# Shaping a minibinder against a Desulfatibacillum phosphoglycerate mutase

The target is a phosphoglycerate mutase from Desulfatibacillum, and the binder is an 81-residue minibinder. All structures and binding outcomes here come from computation, not from measurement.

Target sequence: MSVIYLIRHGQASFGEDNYDKLSDLGVRQSQIVAQRLAEHGVKFDSVITGTLQRQIHTAQALYDAYEKKGLELPERKTMPEFNEYPSDEVLMGYLPRLEAKEPSLAEHFDKIYTDRRSFQLVFEKAMQTWASGQDDVPGITPWLEFTATVNKGLDAIMASHGSGTNVAVFSSGGPISVALQRTMHLSHERTMEVSWQVMNASITRLKFSGNRINLYAFNQFGHLEAVKDKTVLTYR

Starting design: RKRLFSWIPLSPAPLEAVRQIAAILERNPGLSAEETSRVVDRFIPTLSSPGDRWLLKVLRRVLRRLGSPEERLEQVRGVVN

Modelled complex:
């Protein structure tokens, strides 16, 4: 029996040209999860990230914490299969279609600049339309292709690791929700909803043997709660 | 600070276009709703994404409903500040 530790990246920065960068809070969250893993002395046989800066920088906190404790880690690897879905592209690709086809949202489109609820309704409808697989937009990766890519990444990990191994994967809410979908047989709609609930620097654990994979724990954030500072509890 | 709302990760291109629109309205404080719409229209084709263009089309529509140049400038500043 082996374990995959899916870790969502720390909070990202906003308002600058590079919002793929961790915020100061995101750095702190990364240190908290890394220190918890180092305190438990988890021996990782692989450390994997996607290609996103926020994922890579969250993983760096693990290396820093393990070094301070004199614990060894293997050289990190990158797998693009664990990148987040492109929510900005999806939103922007679906906005004109939603206005043309969704009369229930008519009163909200002119308010997206000033009313957070109006934006949330539009955003959620765009993401769910994409996740339905029934209204693809040219130039945007289909949701089903996104889910297939994540599952190929999980298959590759299971095929390349023997029994008694621990694998750290620094990823995002999208891939973590796909892993939950696979193990719990969620609909695409519920999978998209779950992706919005995964906490920054949370731990999700999957147990696998050969090609069998099961959920062990989902969205653990007790290490963040132990800090007793509610500002470190963030998601979405 | 450059976003009206922190929950939306807007790309740089539409934000820069709106900044330039704000600058034009500041330099020309008496523009009519129609003249303001034409200013916005200059920037829509500079955006490659249909969603980015849609954002400016919505902004144009909102600005056209405002009754004074002062209200239109305030709205545009609110998007970029």
């Amino acid at each position: 029996m082996s374990v995959i530790y899916l870790i969502r990246h720390g909070q990202a920065s906003f308002g600058e040209d590079n919002y793929d960068k961790l915020s100061d809070l995101g750095v702190r969250q990364s240190q908290i999860v890394a220190q918890r893993l180092a305190e438990h002395g988890v021996k990782f046989d692989s450390v994997i990230t996607g290609t996103l800066q926020r994922q890579i920088h969250t993983a760096q906190a693990l290396y820093d914490a393990y070094e301070k404790k004199g614990l060894e880690l293997p050289e990190r690897k990158t797998m693009p299969e664990f990148n987040e879905y492109p929510s900005d592209e999806v939103l922007m690709g679906y906005l004109p279609r939603l206005e043309a086809k969704e009369p229930s949202l008519a009163e909200h489109f002119d308010k997206i600049y000033t009313d957070r609820r109006s934006f949330q309704l539009v955003f959620e409808k765009a993401m769910q339309t994409w996740a339905s697989g029934q209204d693809d937009v040219p130039g945007i990766t289909p949701w089903l292709e996104f889910t297939a890519t994540v599952n190929k990444g999980l298959d590759a990990i299971m095929a390349s690791h023997g029994s008694g191994t621990n694998v750290a994967v620094f990823s995002s809410g999208g891939p973590i929700s796909v892993a939950l979908q696979r193990t719990m047989h969620l609909s695409h709609e519920r999978t998209m909803e779950v992706s919005w609930q995964v906490m920054n620097a949370s731990i999700t654990r999957l147990k696998f043997s050969g090609n069998r994979i099961n959920l062990y724990a989902f969205n653990q954030f007790g290490h963040l709660e132990a800090v007793k500072d509610k500002t470190v509890l963030t998601y979405r | 600070r450059k976003r009206l709302f922190s929950w939306i990760p807007l790309s740089p291109a539409p934000l820069e276009a709106v900044r330039q629109i704000a600058a034009i309205l500041e330099r020309n404080p008496g523009l009519s709703a129609e003249e303001t719409s034409r200013v916005v229209d200059r920037f829509i084709p500079t955006l490659s994404s249909p969603g980015d263009r849609w954002l400016l089309k919505v902004l144009r529509r909102v600005l056209r409903r405002l009754g004074s140049p002062e209200e239109r400038l305030e709205q545009v500043r609110g998007v970029v500040n």

The starting design meets the target mainly through its N-terminal loop and helix 3. In the loop, Leu4, Phe5, Trp7 and Ile8 lie along the target's Tyr113 to Phe119, and Pro9 rests on the target's Asp88. On helix 3, Trp54 and Leu55 cover a largely hydrophobic target patch that includes Met92, Leu95, Phe109 and Ile112, while Arg61 and Arg65 face acidic side chains. Leu59, along with Val79 from helix 4, sits against the target's Tyr113.

Each round mutates the binder and compares it with the reference, the best design up to that point.

## Helix 3 and the N-terminus

Round 1. What does Gly51Ile do in helix 3?

Result: It is predicted to impair binding severely, so the starting design remains the reference. Gly51 only grazes the target's Met92 and Pro96, and the isoleucine variant cannot be placed reliably on the target. A branched side chain probably needs more room than this spot offers.

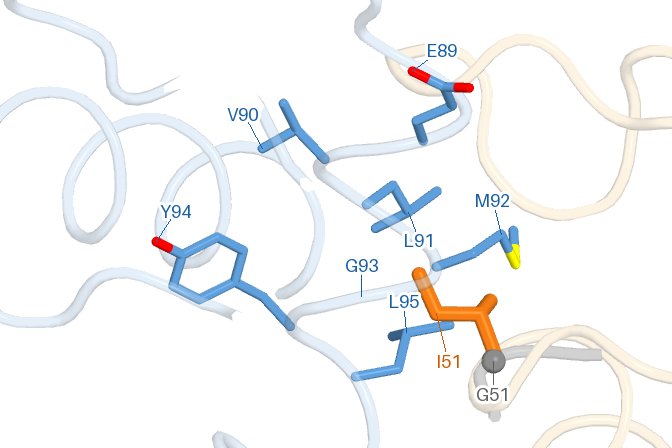
Gly51Ile overlaid on the earlier pose near the target's Leu91, Met92 and Leu95, with the old residue gray, the new one orange and target residues blue. Throughout, dashed lines are the polar contacts of just the one model drawn; the description keeps to bonds found in a majority of the models.

Round 2. How do Leu55Ala and Arg65Lys fare together in helix 3?

Result: The pair underperforms in silico and is dropped. In the reference, Leu55 nestles against the target's Met92 and Tyr113, hydrogen bonding to the tyrosine through its backbone, and Arg65 forms a salt bridge with the target's Asp110. The variant has no dependable pose. Alanine removes hydrophobic bulk, while lysine keeps the charge but changes its geometry, and either could contribute.

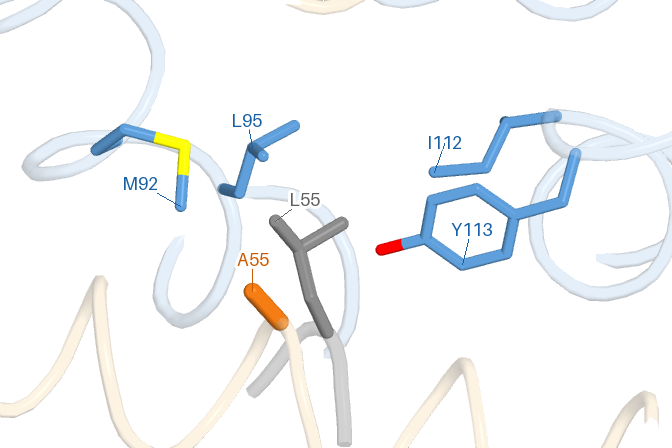
Leu55Ala with the target's Met92, Leu95, Ile112 and Tyr113.

Round 3. What follows from Lys2Arg in the loop with Leu59Gln in helix 3?

Result: Affinity is expected to fall sharply, and neither mutation is kept. Lys2 just brushes the target's Gly15, whereas Leu59 lies against the target's Tyr113. The variant's position on the target is uncertain. A polar amide beside the aromatic ring is a plausible cause, but the mutations are not tested separately.

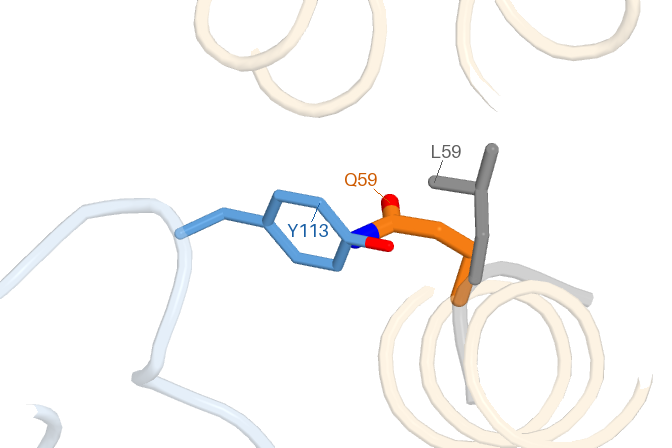
Leu59Gln beside the target's Tyr113.

## Around the target's Tyr113

Round 4. What is the effect of Leu4Gln in the loop?

Result: It outperforms the starting design in silico and becomes the reference. Leu4 leans on the target's Tyr113 and Thr114, while Gln4 makes no lasting contact with the target. Glutamine may suit a solvent-facing loop position, but the contacts alone do not explain the gain.

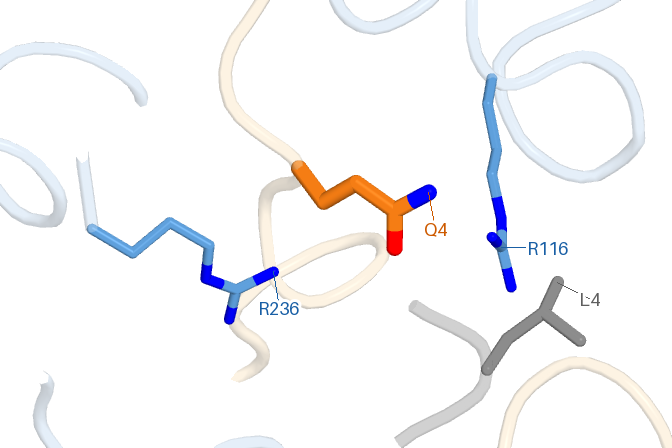
Leu4Gln, with the old binder overlaid on the new pose, near the target's Arg116 and Arg236.

Round 5. Does Pro14Tyr in helix 1 make a difference?

Result: It is predicted to be harmless but to bring no clear gain, and it is not carried forward. Pro14 has no consistent partner on the target, whereas the longer tyrosine reaches the target's Tyr113 and hydrogen bonds to it. An added hydrogen bond need not pay off, perhaps because it replaces bonds to water.

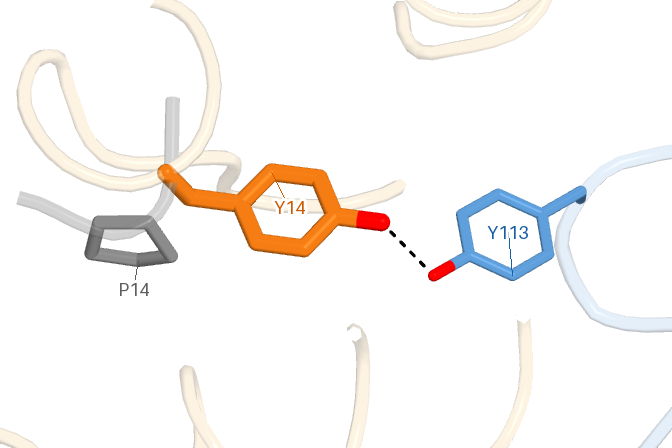
Pro14Tyr beside the target's Tyr113.

Round 6. How does Leu55Ala behave on its own?

Result: It is predicted to destabilize the complex greatly and is discarded. In the current reference, Leu55 fits against the target's Met92 and Leu95 and keeps its backbone hydrogen bond to the target's Tyr113. With alanine, no convincing pose emerges. Alanine has the same backbone groups, so the likely problem is the loss of nonpolar packing, which may also account for round 2.

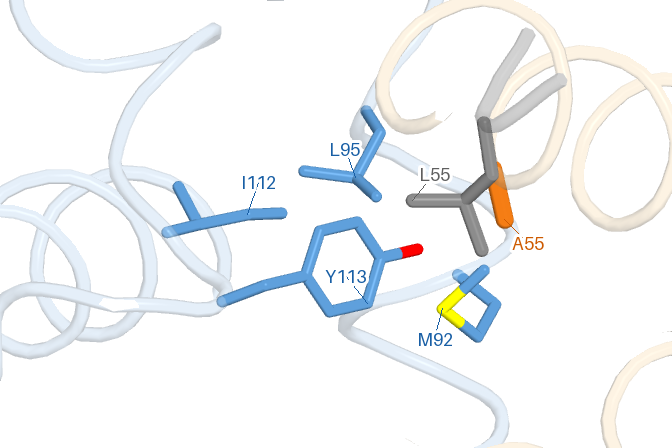
Leu55Ala among the target's Met92, Leu95, Ile112 and Tyr113.

Round 7. What does Gln75Met do in helix 4?

Result: It is expected to enhance affinity and joins Gln4 in the new reference. Gln75 scarcely reaches the target's Tyr113 and Thr114, but methionine settles against both. Its flexible, nonpolar side chain probably covers the ring and the threonine methyl group better than an amide can. Elsewhere, a backbone-to-backbone hydrogen bond appears between the binder's Gly51 and the target's Met92.

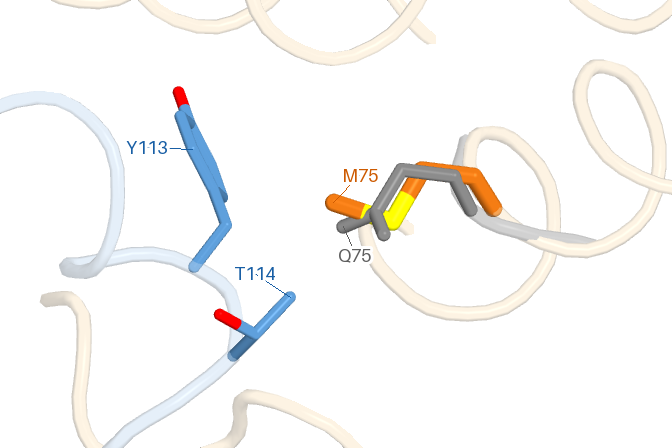
Gln75Met with the target's Tyr113 and Thr114.

## The loop aromatics and the acidic edge

Round 8. What happens with Trp7Lys in the loop and Arg65Tyr in helix 3?

Result: The combination underperforms badly in silico, leaving the reference unchanged. Trp7 hydrogen bonds to the backbone of the target's Ile112 and spreads across its Thr114, Asp115, Arg116 and Phe119. Arg65 lies against the target's Asp110 in a salt bridge. The variant lacks a trustworthy pose. It gives up a broad aromatic surface and a charge pair at once, so the loss cannot be assigned to either.

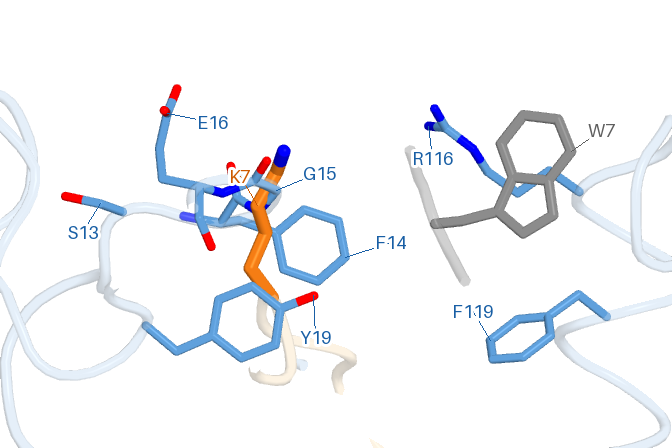
Trp7Lys overlaid on the earlier pose near the target's Phe14, Arg116 and Phe119.

Round 9. How does Phe5Lys in the loop compare with the reference?

Result: The mutation is predicted to be harmful and is not adopted. Phe5 rests on the target's Tyr113 and Thr114, while Lys5 moves over to the target's Gly15. The backbone hydrogen bond from the binder's Gly51 to the target's Met92 also disappears. In this setting, the new contact apparently does not make up for the lost cover on the tyrosine.

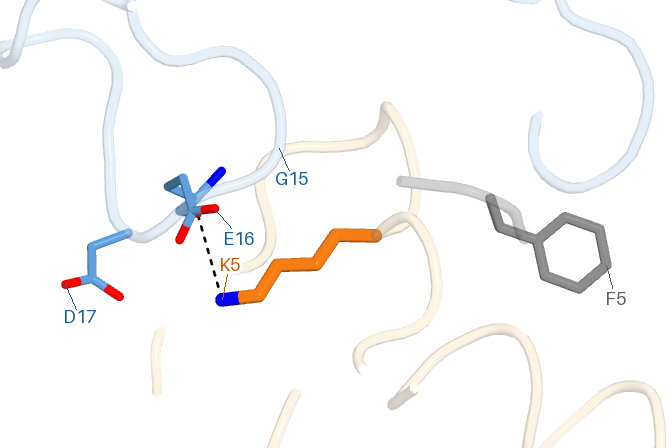
Phe5Lys, with the old binder overlaid on the new pose, near the target's Gly15, Glu16 and Asp17.

Round 10. What does Arg65Tyr do by itself?

Result: Binding is predicted to be strongly impaired, so Arg65 stays. Neutral tyrosine cannot reproduce the salt bridge with the target's Asp110, and the variant finds no reliable placement. This mutation is enough to explain round 8, which leaves the effect of Trp7Lys unknown.

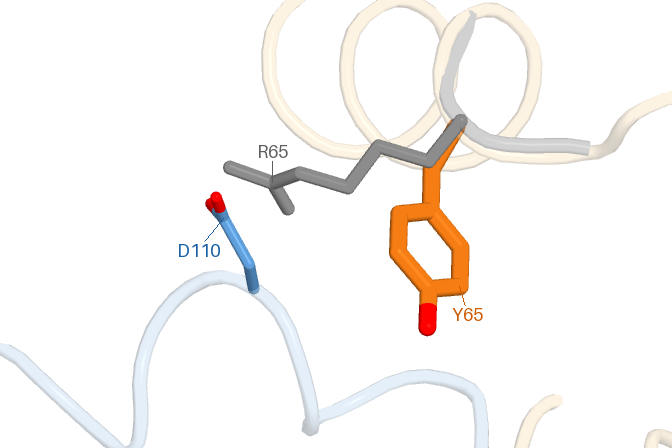
Arg65Tyr overlaid on the earlier pose beside the target's Asp110.

Round 11. What comes of Arg61Val, one turn earlier in helix 3?

Result: It is expected to reduce affinity greatly and is set aside. Arg61 forms salt bridges with the target's Glu99 and Asp110, while the valine variant has no credible pose. Valine is short and uncharged, so it presumably leaves these acids without their partner.

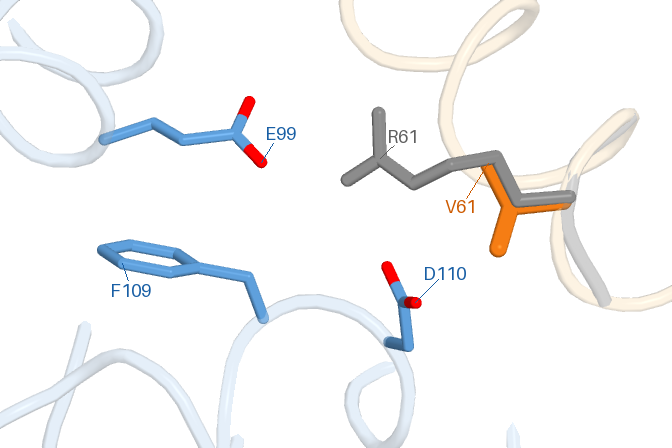
Arg61Val overlaid on the earlier pose near the target's Glu99, Phe109 and Asp110.

## Helix 3 and the surrounding segments

Round 12. How does Leu56Tyr in helix 3 fare?

Result: It is predicted to destabilize the complex severely and is not retained. Leu56 makes only glancing contact with the target's Tyr113, and the variant cannot be positioned with confidence. So slight a contact does not explain the loss. The larger ring might instead disturb the binder's own packing.

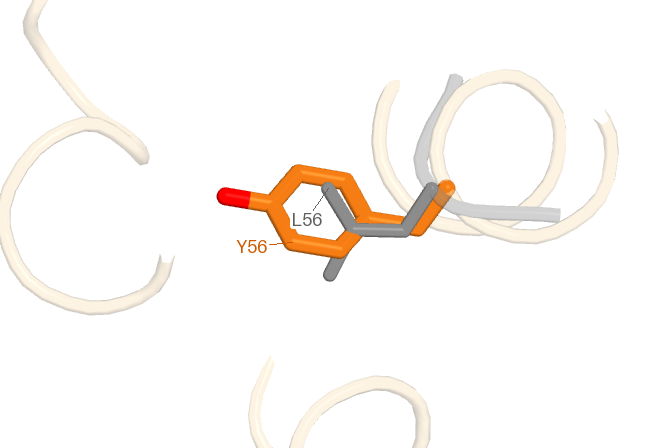
Leu56Tyr overlaid on the earlier pose, with no target residue close enough to be drawn.

Round 13. What is the joint effect of Leu59Met in helix 3 and Val79Ala in helix 4?

Result: The variant underperforms in silico by a wide margin, and the reference stands. Leu59 and Val79 both press against the target's Tyr113, and no dependable pose remains once they are replaced. The new side chains are still nonpolar, which suggests that shape and size matter around this ring, though their separate effects are unknown.

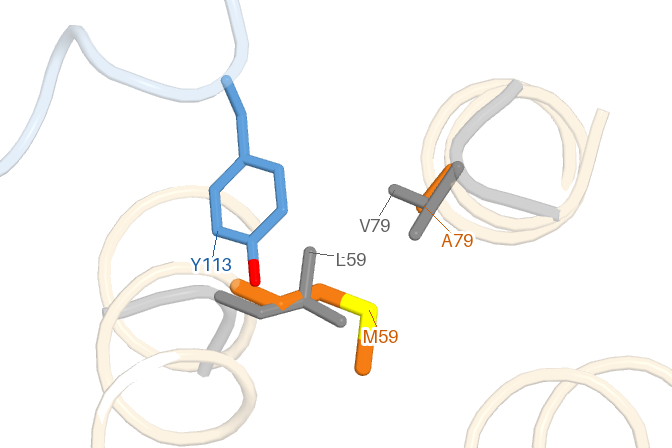
Val79Ala and Leu59Met overlaid on the earlier pose beside the target's Tyr113.

Round 14. What does Arg61Gly do in helix 3?

Result: It is predicted to be very harmful and is dropped. Glycine cannot form Arg61's salt bridges with the target's Glu99 and Asp110, and the pose again becomes uncertain. Glycine may also weaken the helix, but the loss of a long, positive side chain is the explanation it shares with valine.

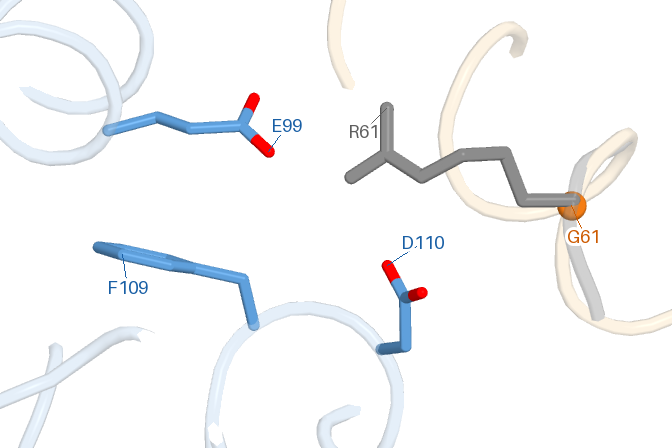
Arg61Gly overlaid on the earlier pose near the target's Glu99, Phe109 and Asp110.

Round 15. What happens when Phe5Lys in the loop is combined with Pro14Tyr in helix 1?

Result: The pair is predicted to improve binding, and both mutations enter the reference. Position 5 leaves the target's Tyr113 and Thr114 for the target's Phe14. The binder's Tyr14, unlike the proline it replaces, both hydrogen bonds to and packs against the target's Tyr113. The binder's Pro9 loses contact with the target's Phe119, and the backbone bond between the binder's Gly51 and the target's Met92 is lost.

Phe5Lys alone underperformed in silico against this same reference, and Pro14Tyr made little difference before Met75 was present. One reading is that Tyr14 takes over the cover that Phe5 gave the target's tyrosine, freeing Lys5 to lie elsewhere.

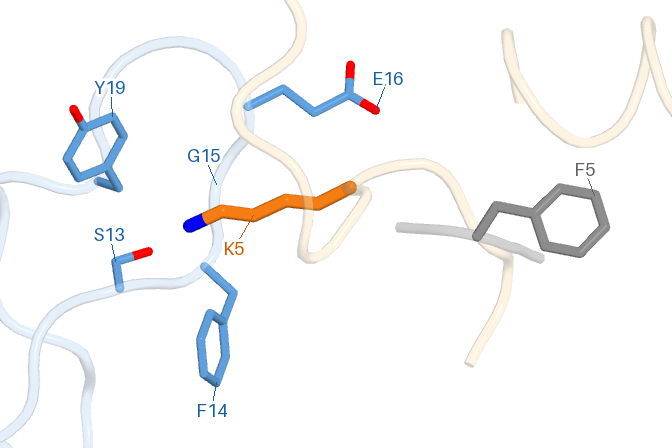
Phe5Lys, with the old binder overlaid on the new pose, near the target's Phe14, Gly15 and Tyr19.

Round 16. How does Gly51Met behave in helix 3?

Result: A large drop in affinity is expected, so glycine stays. Gly51 again just skims the target's Met92 and Pro96, and the methionine variant yields no reliable pose. Since flexible methionine fares as poorly as branched isoleucine, bulk itself seems to be the problem.

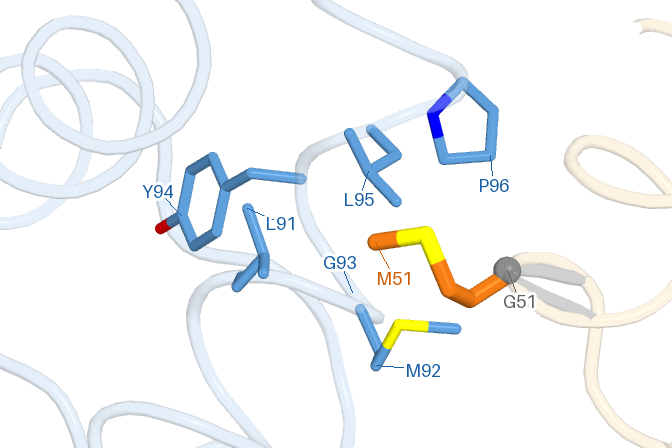
Gly51Met overlaid on the earlier pose near the target's Met92, Leu95 and Pro96.

## The whole interface

The best design overall comes from round 15 and carries Leu4Gln, Phe5Lys, Pro14Tyr and Gln75Met. It far outperforms the starting design in silico, and its interface is predicted with confidence.

Final design: RKRQKSWIPLSPAYLEAVRQIAAILERNPGLSAEETSRVVDRFIPTLSSPGDRWLLKVLRRVLRRLGSPEERLEMVRGVVN

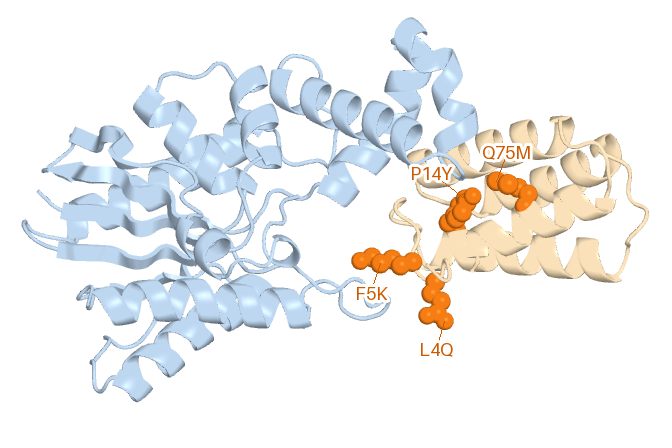
The final complex, with the target pale blue, the binder pale orange and the side chains that differ from the start as orange spheres.

The predictions favor a binder that surrounds the target's Tyr113 with well-fitted nonpolar and aromatic side chains: Leu59, Met75, Val79 and Tyr14, with Ile8 alongside. They also favor leucine at binder position 55, against the target's Met92 and Leu95, and long, positive side chains at 61 and 65, where arginines meet the target's acidic edge at Glu99 and Asp110. The binder's Trp7 and Trp54 make broad contacts in the modelled complex, although neither is tested alone.

In the loop, the predictions prefer glutamine to leucine at position 4, and favor lysine at 5 only in the company of Tyr14. They argue against bulk at Gly51, tyrosine at 56, shrinking Leu55, removing the charge from Arg61 or Arg65, and stripping cover from the target's Tyr113 without replacing it.